# Antibody Fv variants against a GIY-YIG domain-containing protein

Target, a GIY-YIG domain-containing protein: MAYVYIVECRDKTLYTGWTTDIERRVNQHNKGEGAKYTRARRPVVLKYFEEFDTNREAMKRECEIKKLSRQDKIKLFDYN

Starting Fv, with heavy chain (HC) and light chain (LC) each numbered sequentially: VH: QVQLQESGPGLVKPSQTLSLTCSFSGFSLSQKLIGVGWIRQPSGKGLEWLAYILNMGEEAYNPSLKSRLTISKDTSKNQVSLKITSVTAADTAVYFCARLKRGQIVYWGQGTLVTVSS VL: DIQMTQSTSSLSASVGDRVTITCRASQRIVDSLAWYQQKPGKAVKLLIYYANFLASGVPSRFSGSGSGTDYTLTISSLQQEDFATYFCQQYYELIGTFGQGTKLEIK

Here is the predicted structure of the unmutated complex.
Amino acid sequence: MAYVYIVECRDKTLYTGWTTDIERRVNQHNKGEGAKYTRARRPVVLKYFEEFDTNREAMKRECEIKKLSRQDKIKLFDYN
Amino acid sequence: QVQLQESGPGLVKPSQTLSLTCSFSGFSLSQKLIGVGWIRQPSGKGLEWLAYILNMGEEAYNPSLKSRLTISKDTSKNQVSLKITSVTAADTAVYFCARLKRGQIVYWGQGTLVTVSS
Amino acid sequence: DIQMTQSTSSLSASVGDRVTITCRASQRIVDSLAWYQQKPGKAVKLLIYYANFLASGVPSRFSGSGSGTDYTLTISSLQQEDFATYFCQQYYELIGTFGQGTKLEIK
């Protein structure tokens, strides 16, 4: 299983990534062992994810989400 | 359907520790994006966040109360507990537990009144 | 702590009226603002998140607007069931704070 995800940083900017393990990756971000972008903007909070059968599918979706505006990313969040 | 039920002592003496339990159904803390938190409302006053705990074990506390608060979860029992040490009359309130999604309160419990009195 | 101020504690209006409730933050909160509806004997209900997104199942007569420090909740045509207390809440901080509430009453 692979995942695309969005985290919200301390400064409220949104960071998009992909991983095979969301819990491990979010913990890495919050320990400062993740991306350079998020290291300076801790803590991060998981806001969104999508699950895929393959890494390739998750990476393609990551690229698509990165092109979205902030408002269009927030539209992905479902609060039901 | 999502349900949350608070249970607590009703009456607590000053300086004692207040223990509250939230029992919930219709969701699990093993689900990503999910958390459970505690809010209180003193009589005739506004709402005050106390603490929350997320599915990944992250905890957050109201900074003004942090030294007195402990939140914990028991995922297998679908329970979240809150302890408040060294209570005073100022801790008299209705206490709500709530389910969070993406860091936002979505569902609230009915609340339980706790009175701190000699 | 970021202070949330709802300058109006009580507001009287009639069914069919357009009502605006305001909320001011003591610092910029980057649209990290929610609106809640509270009725006596009922569970508190999320109305608006990220300042202007309508929560699932909330009627379209509710809308949110604002940015920076100044935010508003608007009800375009009041219904009988809309008489309630409305709270704003910032979640710019991990533990957010609430406004004092605005009680909307029948005129």

Every structure and outcome here is a computed prediction, not a laboratory measurement.

## Step 1: HC K101Y/LC F53N

The thing to know about HC K101Y/LC F53N is that it greatly weakens the predicted interaction. In the starting design, HC K101 hydrogen-bonds to the backbone of target D78 and rests on Y79, while LC F53 covers the target helix at Q71, I74 and K75. The variant cannot be placed reliably, so either loss could be responsible.

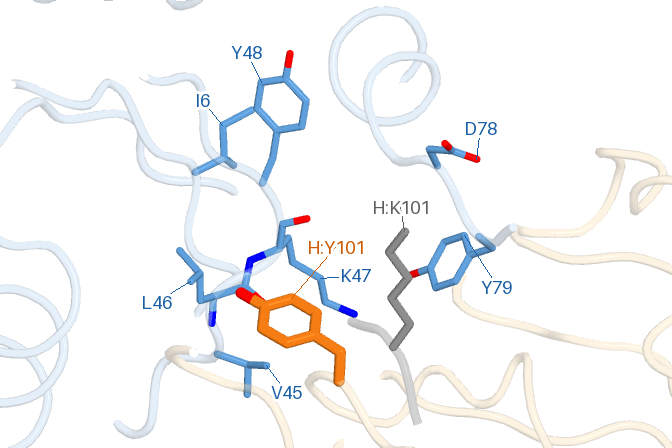
HC K101Y overlaid on the earlier pose near target K47, D78 and Y79, with the old side chain gray, the new one orange and target residues blue. Dashes in these pictures mark polar contacts in a single prediction; the description keeps to bonds found in a majority of the models.

## Step 2: HC M56H/LC F53M

Seemingly, the HC M56H/LC F53M variant's predicted affinity is lower than that of the current lead, still the starting design. HC M56 lies against target E23 and V26, and LC F53 against target Q71, I74 and K75. A polar histidine and a flexible methionine may cover these helical surfaces less well, but no dependable pose confirms it.

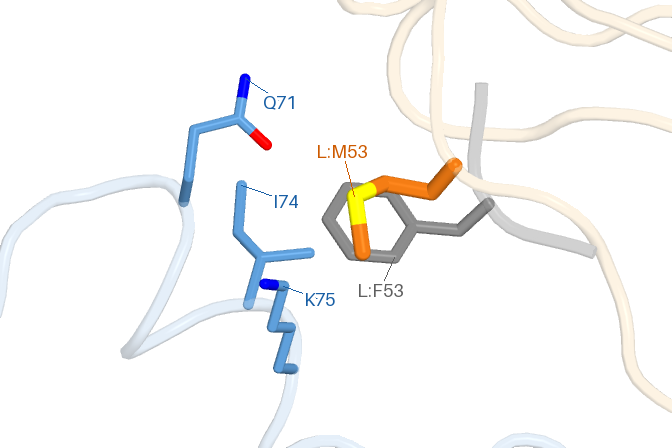
LC F53M beside target Q71, I74 and K75.

## Step 3: HC R102G/LC F53R

Summary for HC R102G/LC F53R: a large predicted setback. HC R102 hydrogen-bonds to the backbone of target K47 and D78 and touches F77 and Y79. Glycine removes that side chain, while LC R53 brings a positive charge near target K75. The variant's placement is uncertain, and this step cannot separate the two effects.

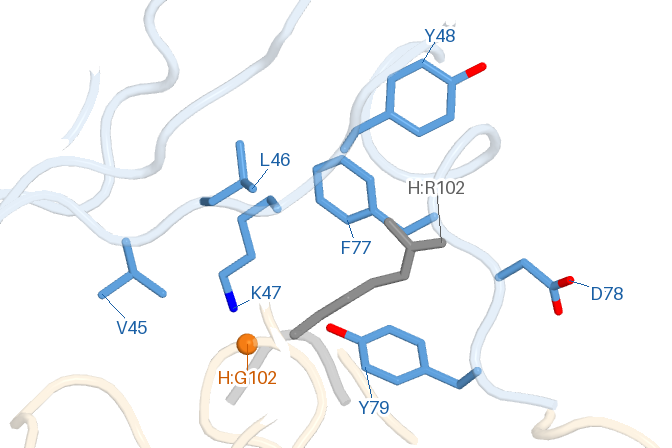
HC R102G overlaid on the earlier pose near target K47, F77, D78 and Y79.

## Step 4: HC K32I/N55W

The verdict on HC K32I/N55W is that it stabilizes modelled binding. HC I32 keeps the lysine's contacts with target I22 and F49 without putting a charge beside them. HC N55 has no consistent partner, whereas HC W55 reaches target I22, E23 and L46. Both mutations plausibly suit this largely hydrophobic patch, and the variant becomes the current lead.

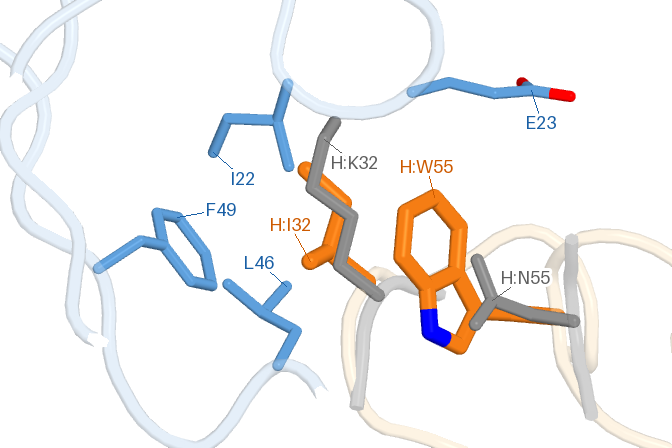
HC K32I/N55W with target I22, E23, L46 and F49.

## Step 5: LC Y50N

If the binder takes on LC Y50N, its engagement with the target is expected to be severely impaired. LC Y50 hydrogen-bonds to target E8 and K47 and sits against E8, I74 and F77. Asparagine only grazes target R70 and I74, apparently too short to replace the ring and hydroxyl. HC contacts with target I22 and V26 also disappear, and a new bond from HC R99 to the target Y79 backbone does not compensate.

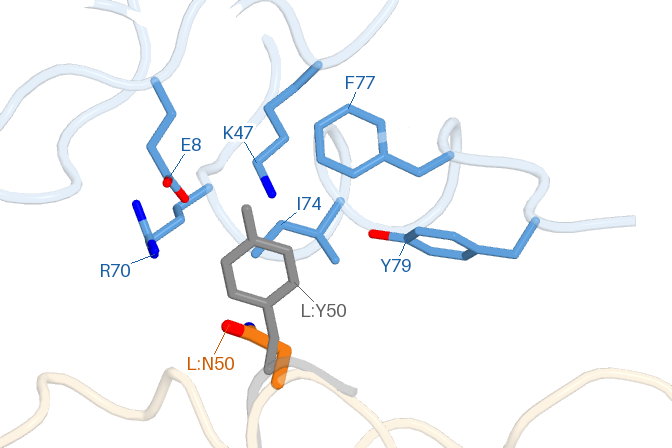
LC Y50N among target E8, K47, R70, I74 and F77.

## Step 6: HC Q104Y/LC Y50K

The main point about HC Q104Y/LC Y50K is that it sharply weakens the computed interaction. HC Q104 normally rests on target Y79, where tyrosine may be too bulky. LC K50 gives up the aromatic ring and could repel target K47. Without a trustworthy pose, both explanations remain tentative.

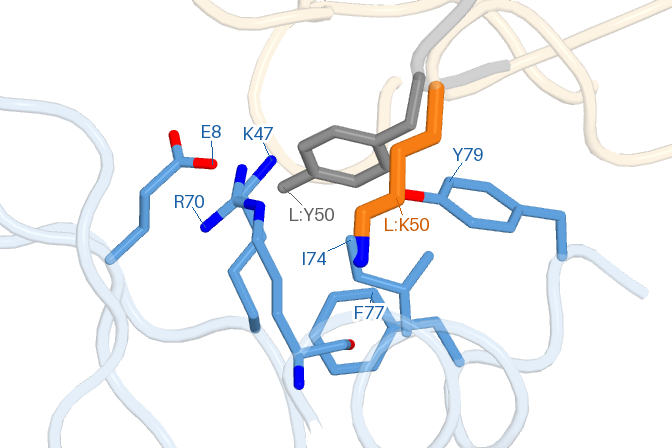
LC Y50K overlaid on the earlier pose near target E8, K47, I74 and F77.

## Step 7: LC V30E

The LC V30E variant's predicted affinity appears lower than the current lead's. Both side chains touch target K12, but glutamate forms no salt bridge with it. Elsewhere, HC W55 loses target I22 and E23, and HC R99 loses its bond to the target N80 backbone. The added charge may shift the Fv without gaining a partner.

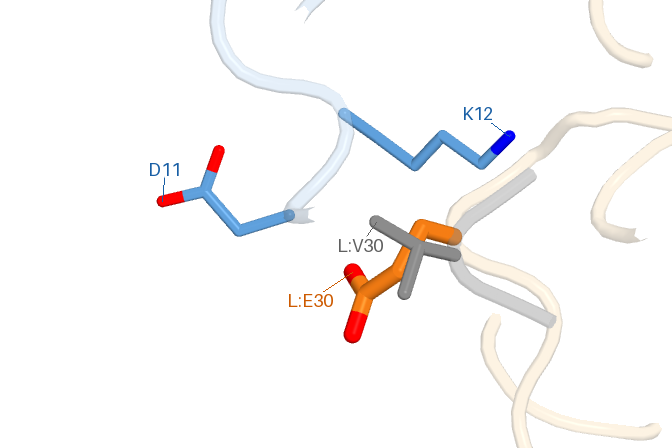
LC V30E beside target D11 and K12.

## Step 8: HC L29S/I32K

Summary for HC L29S/I32K: a major setback in the prediction. Lysine returns a charge to the position facing target I22 and F49. HC L29 has no steady target contact, but may support the CDR-H1 loop in a way that serine cannot. No reliable complex emerges to show which matters more.

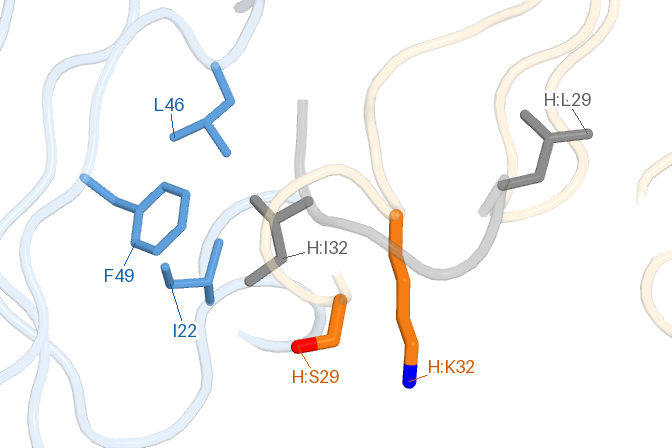
HC L29S/I32K overlaid on the earlier pose near target I22, L46 and F49.

## Step 9: HC Q104V

For HC Q104V, the computed verdict is strongly destabilizing for binding. The glutamine lies against target Y79, and with valine the binding geometry becomes uncertain. This single mutation shows that the position is sensitive. A short, branched side chain may miss the target ring or distort CDR-H3.

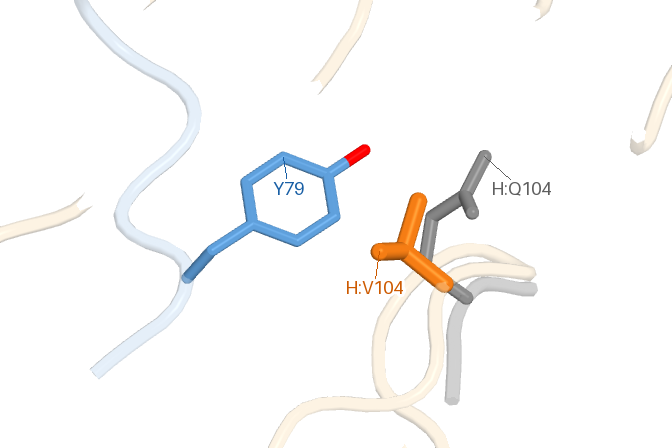
HC Q104V beside target Y79.

## Step 10: HC E59K/K101R

With HC E59K/K101R, engagement with the target is predicted to be impaired. In the current lead, HC K101 hydrogen-bonds to the backbone of target D78 and N80. Arginine keeps the charge but only brushes target Y79, suggesting that lysine's geometry matters. HC R99 also loses its bond to target N80. HC position 59 has no steady target contact in either form, though its charge reversal could contribute.

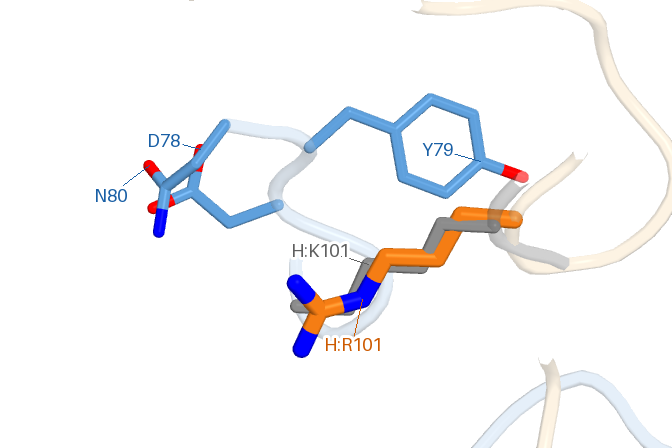
HC K101R near target D78, Y79 and N80.

## Step 11: HC L54D/LC Y91E

The thing to know about HC L54D/LC Y91E is that it strengthens the predicted interaction. LC Y91 only skims target K12 in the current lead, whereas LC E91 bonds to it through its own backbone, perhaps because the loop settles differently. HC position 54 has no consistent target partner before or after. HC R99 switches from the backbone of target N80 to that of Y79, and LC Y49 loses its bond to the target F77 backbone. These exchanges do not clearly explain the gain. Both mutations carry forward.

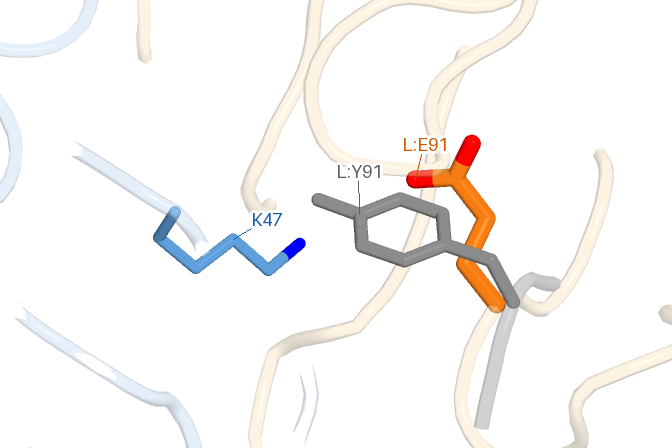
LC Y91E with target K47.

## Step 12: HC W55H

Compared with the current lead, HC W55H seems to have lower modelled affinity. Tryptophan spans target I22, E23 and L46, while histidine scarcely reaches E23. The patch probably rewards a broad, nonpolar ring, which supports a role for HC W55 in the gain at step 4.

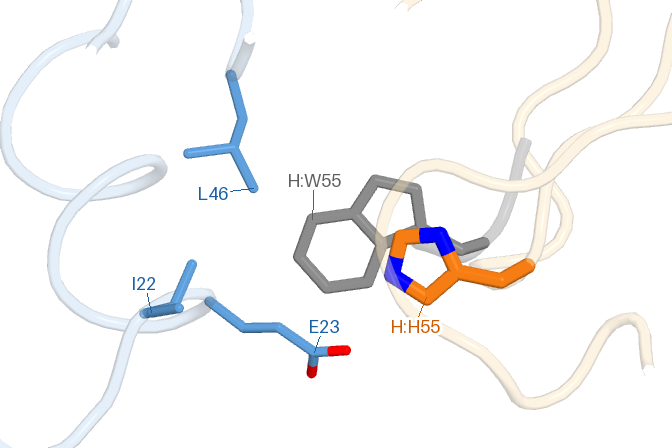
HC W55H near target I22, E23 and L46.

## Step 13: HC K101F/R102W

Summary for HC K101F/R102W: a severe computed setback. Between them, the two basic side chains donate hydrogen bonds to the backbone of target K47, D78 and N80. Adjacent aromatics are unlikely to reproduce that network and may crowd the loop, although the variant has no dependable pose to inspect.

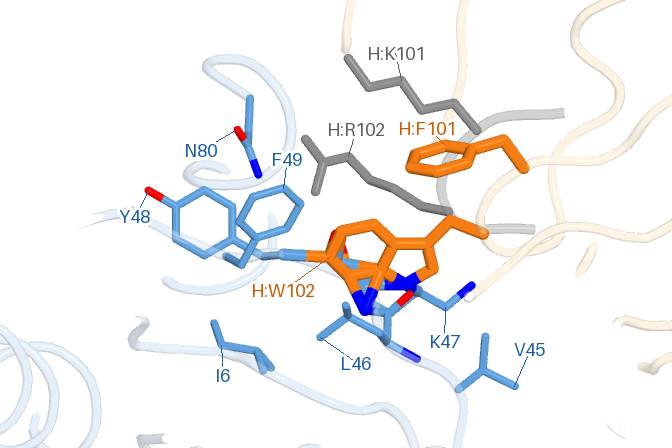
HC K101F/R102W with target L46, K47, Y48, F49 and N80.

## Step 14: HC R102W/LC Y92N

The verdict on HC R102W/LC Y92N is strongly destabilizing for predicted binding. HC W102 keeps its main-chain bond to target K47 but loses arginine's side-chain bonds and the contact with target F77. LC N92 retains the tyrosine's contacts with target K12. Farther away, HC W55 loses target E23 and L46, and HC M56 loses target V26. The new tryptophan's bulk may displace the HC, though its effect is not isolated.

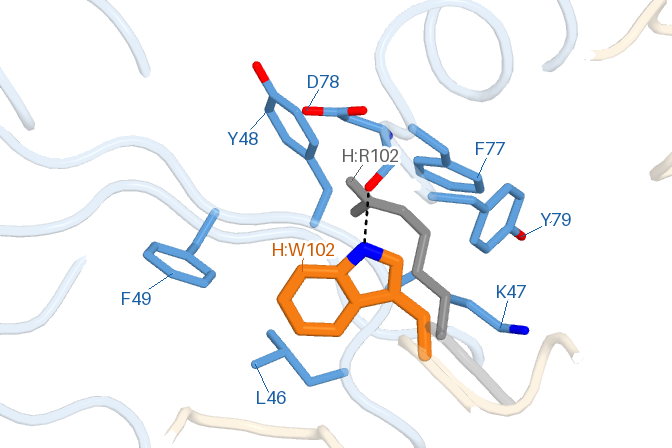
HC R102W among target K47, F77, D78 and Y79.

## Step 15: HC R102G

If the binder takes on HC R102G alone, its engagement is expected to be greatly enhanced. Glycine keeps only the main-chain bond to target K47. HC L33 gains contact with target Y48, HC R99 moves from the target Y79 backbone back to N80, and HC K101 loses its bond to target N80.

Removing the side chain may let the HC settle closer to the target strand, outweighing arginine's contacts. This points to LC F53R as the problem in step 3, although the background there differs. The variant becomes the current lead.

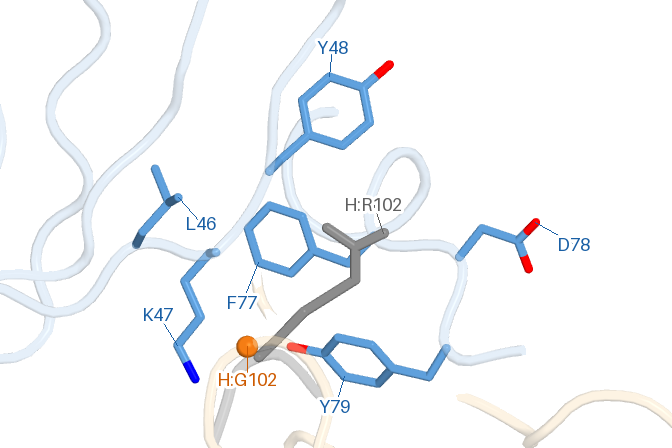
HC R102G near target K47, Y48, D78 and Y79.

## Step 16: HC Y107F

The point to note about HC Y107F is that it leaves the predicted interaction essentially unchanged. Tyrosine grazes target N80 and phenylalanine rests against it more fully, so the hydroxyl appears dispensable. The current lead keeps HC Y107.

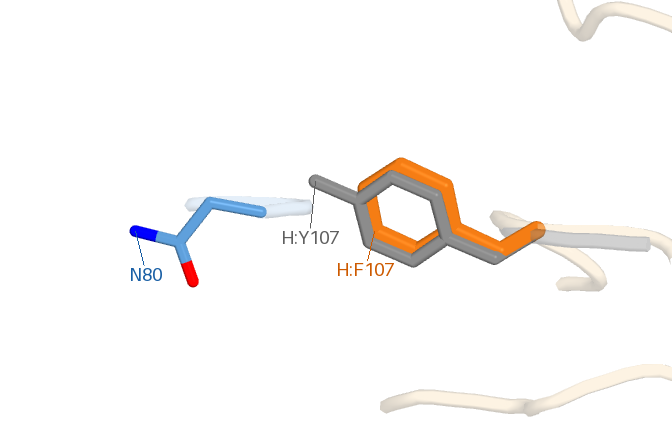
HC Y107F beside target N80.

## Step 17: HC G102D

Seemingly, the HC G102D variant's computed affinity is far lower than the current lead's. Aspartate keeps the main-chain bond to target K47, adds a salt bridge to it and hydrogen-bonds to target Y79. However, the contacts gained in step 15, HC L33 with target Y48 and HC R99 with target N80, both vanish. Even a chemically complementary side chain here appears to spoil the surrounding fit.

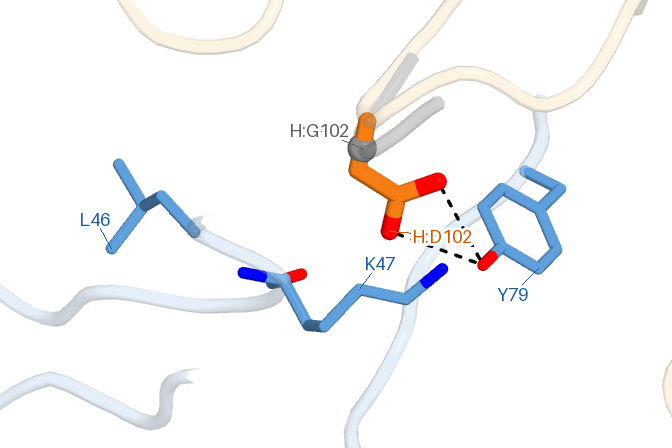
HC G102D with target L46, K47 and Y79.

## The resulting design

The best design comes from step 15 and carries HC K32I/L54D/N55W/R102G and LC Y91E. Its interface is confidently modelled, and its predicted binding is far better than that of the start.

Final sequence: VH: QVQLQESGPGLVKPSQTLSLTCSFSGFSLSQILIGVGWIRQPSGKGLEWLAYIDWMGEEAYNPSLKSRLTISKDTSKNQVSLKITSVTAADTAVYFCARLKGGQIVYWGQGTLVTVSS VL: DIQMTQSTSSLSASVGDRVTITCRASQRIVDSLAWYQQKPGKAVKLLIYYANFLASGVPSRFSGSGSGTDYTLTISSLQQEDFATYFCQQEYELIGTFGQGTKLEIK

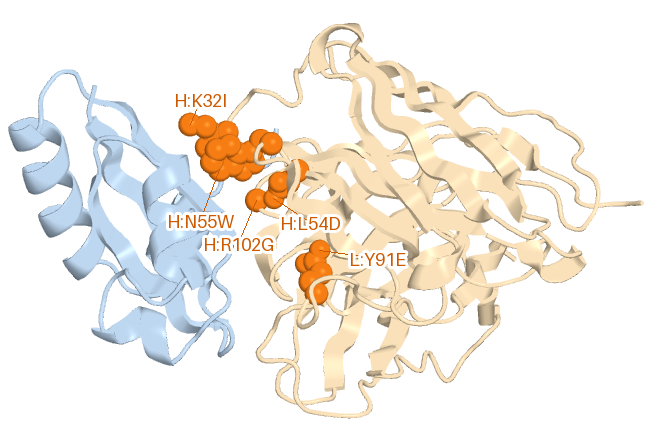
The whole final complex, with the target pale blue, the binder pale orange and side chains that differ from the start as orange spheres.

## What this target wants from a binder

The predictions favor hydrophobic cover over target I22, V26 and L46 to F49, supplied by HC I32, L33, W55 and M56. Beside target K47, they favor glycine at HC 102, which bonds through its backbone and adds no bulk.

At the target's D78 to N80 tail, they favor HC R99 and K101 as hydrogen-bond donors to the backbone, with HC Q104 against target Y79. LC Y50 provides both a ring and hydrogen bonds to target E8 and K47. An aromatic LC F53 appears to suit the helix around target I74, though it is only tested in paired mutations. Target K12 is held by LC V30 and the backbones of LC E91 and Y92, with the benefit of LC E91 shown only alongside HC D54.

The predictions argue against replacing LC Y50, shrinking HC W55, putting valine at HC 104 or restoring a side chain at HC 102. They also caution against adding an acid just because a target lysine is near: extra local contacts can come at the expense of the wider interface.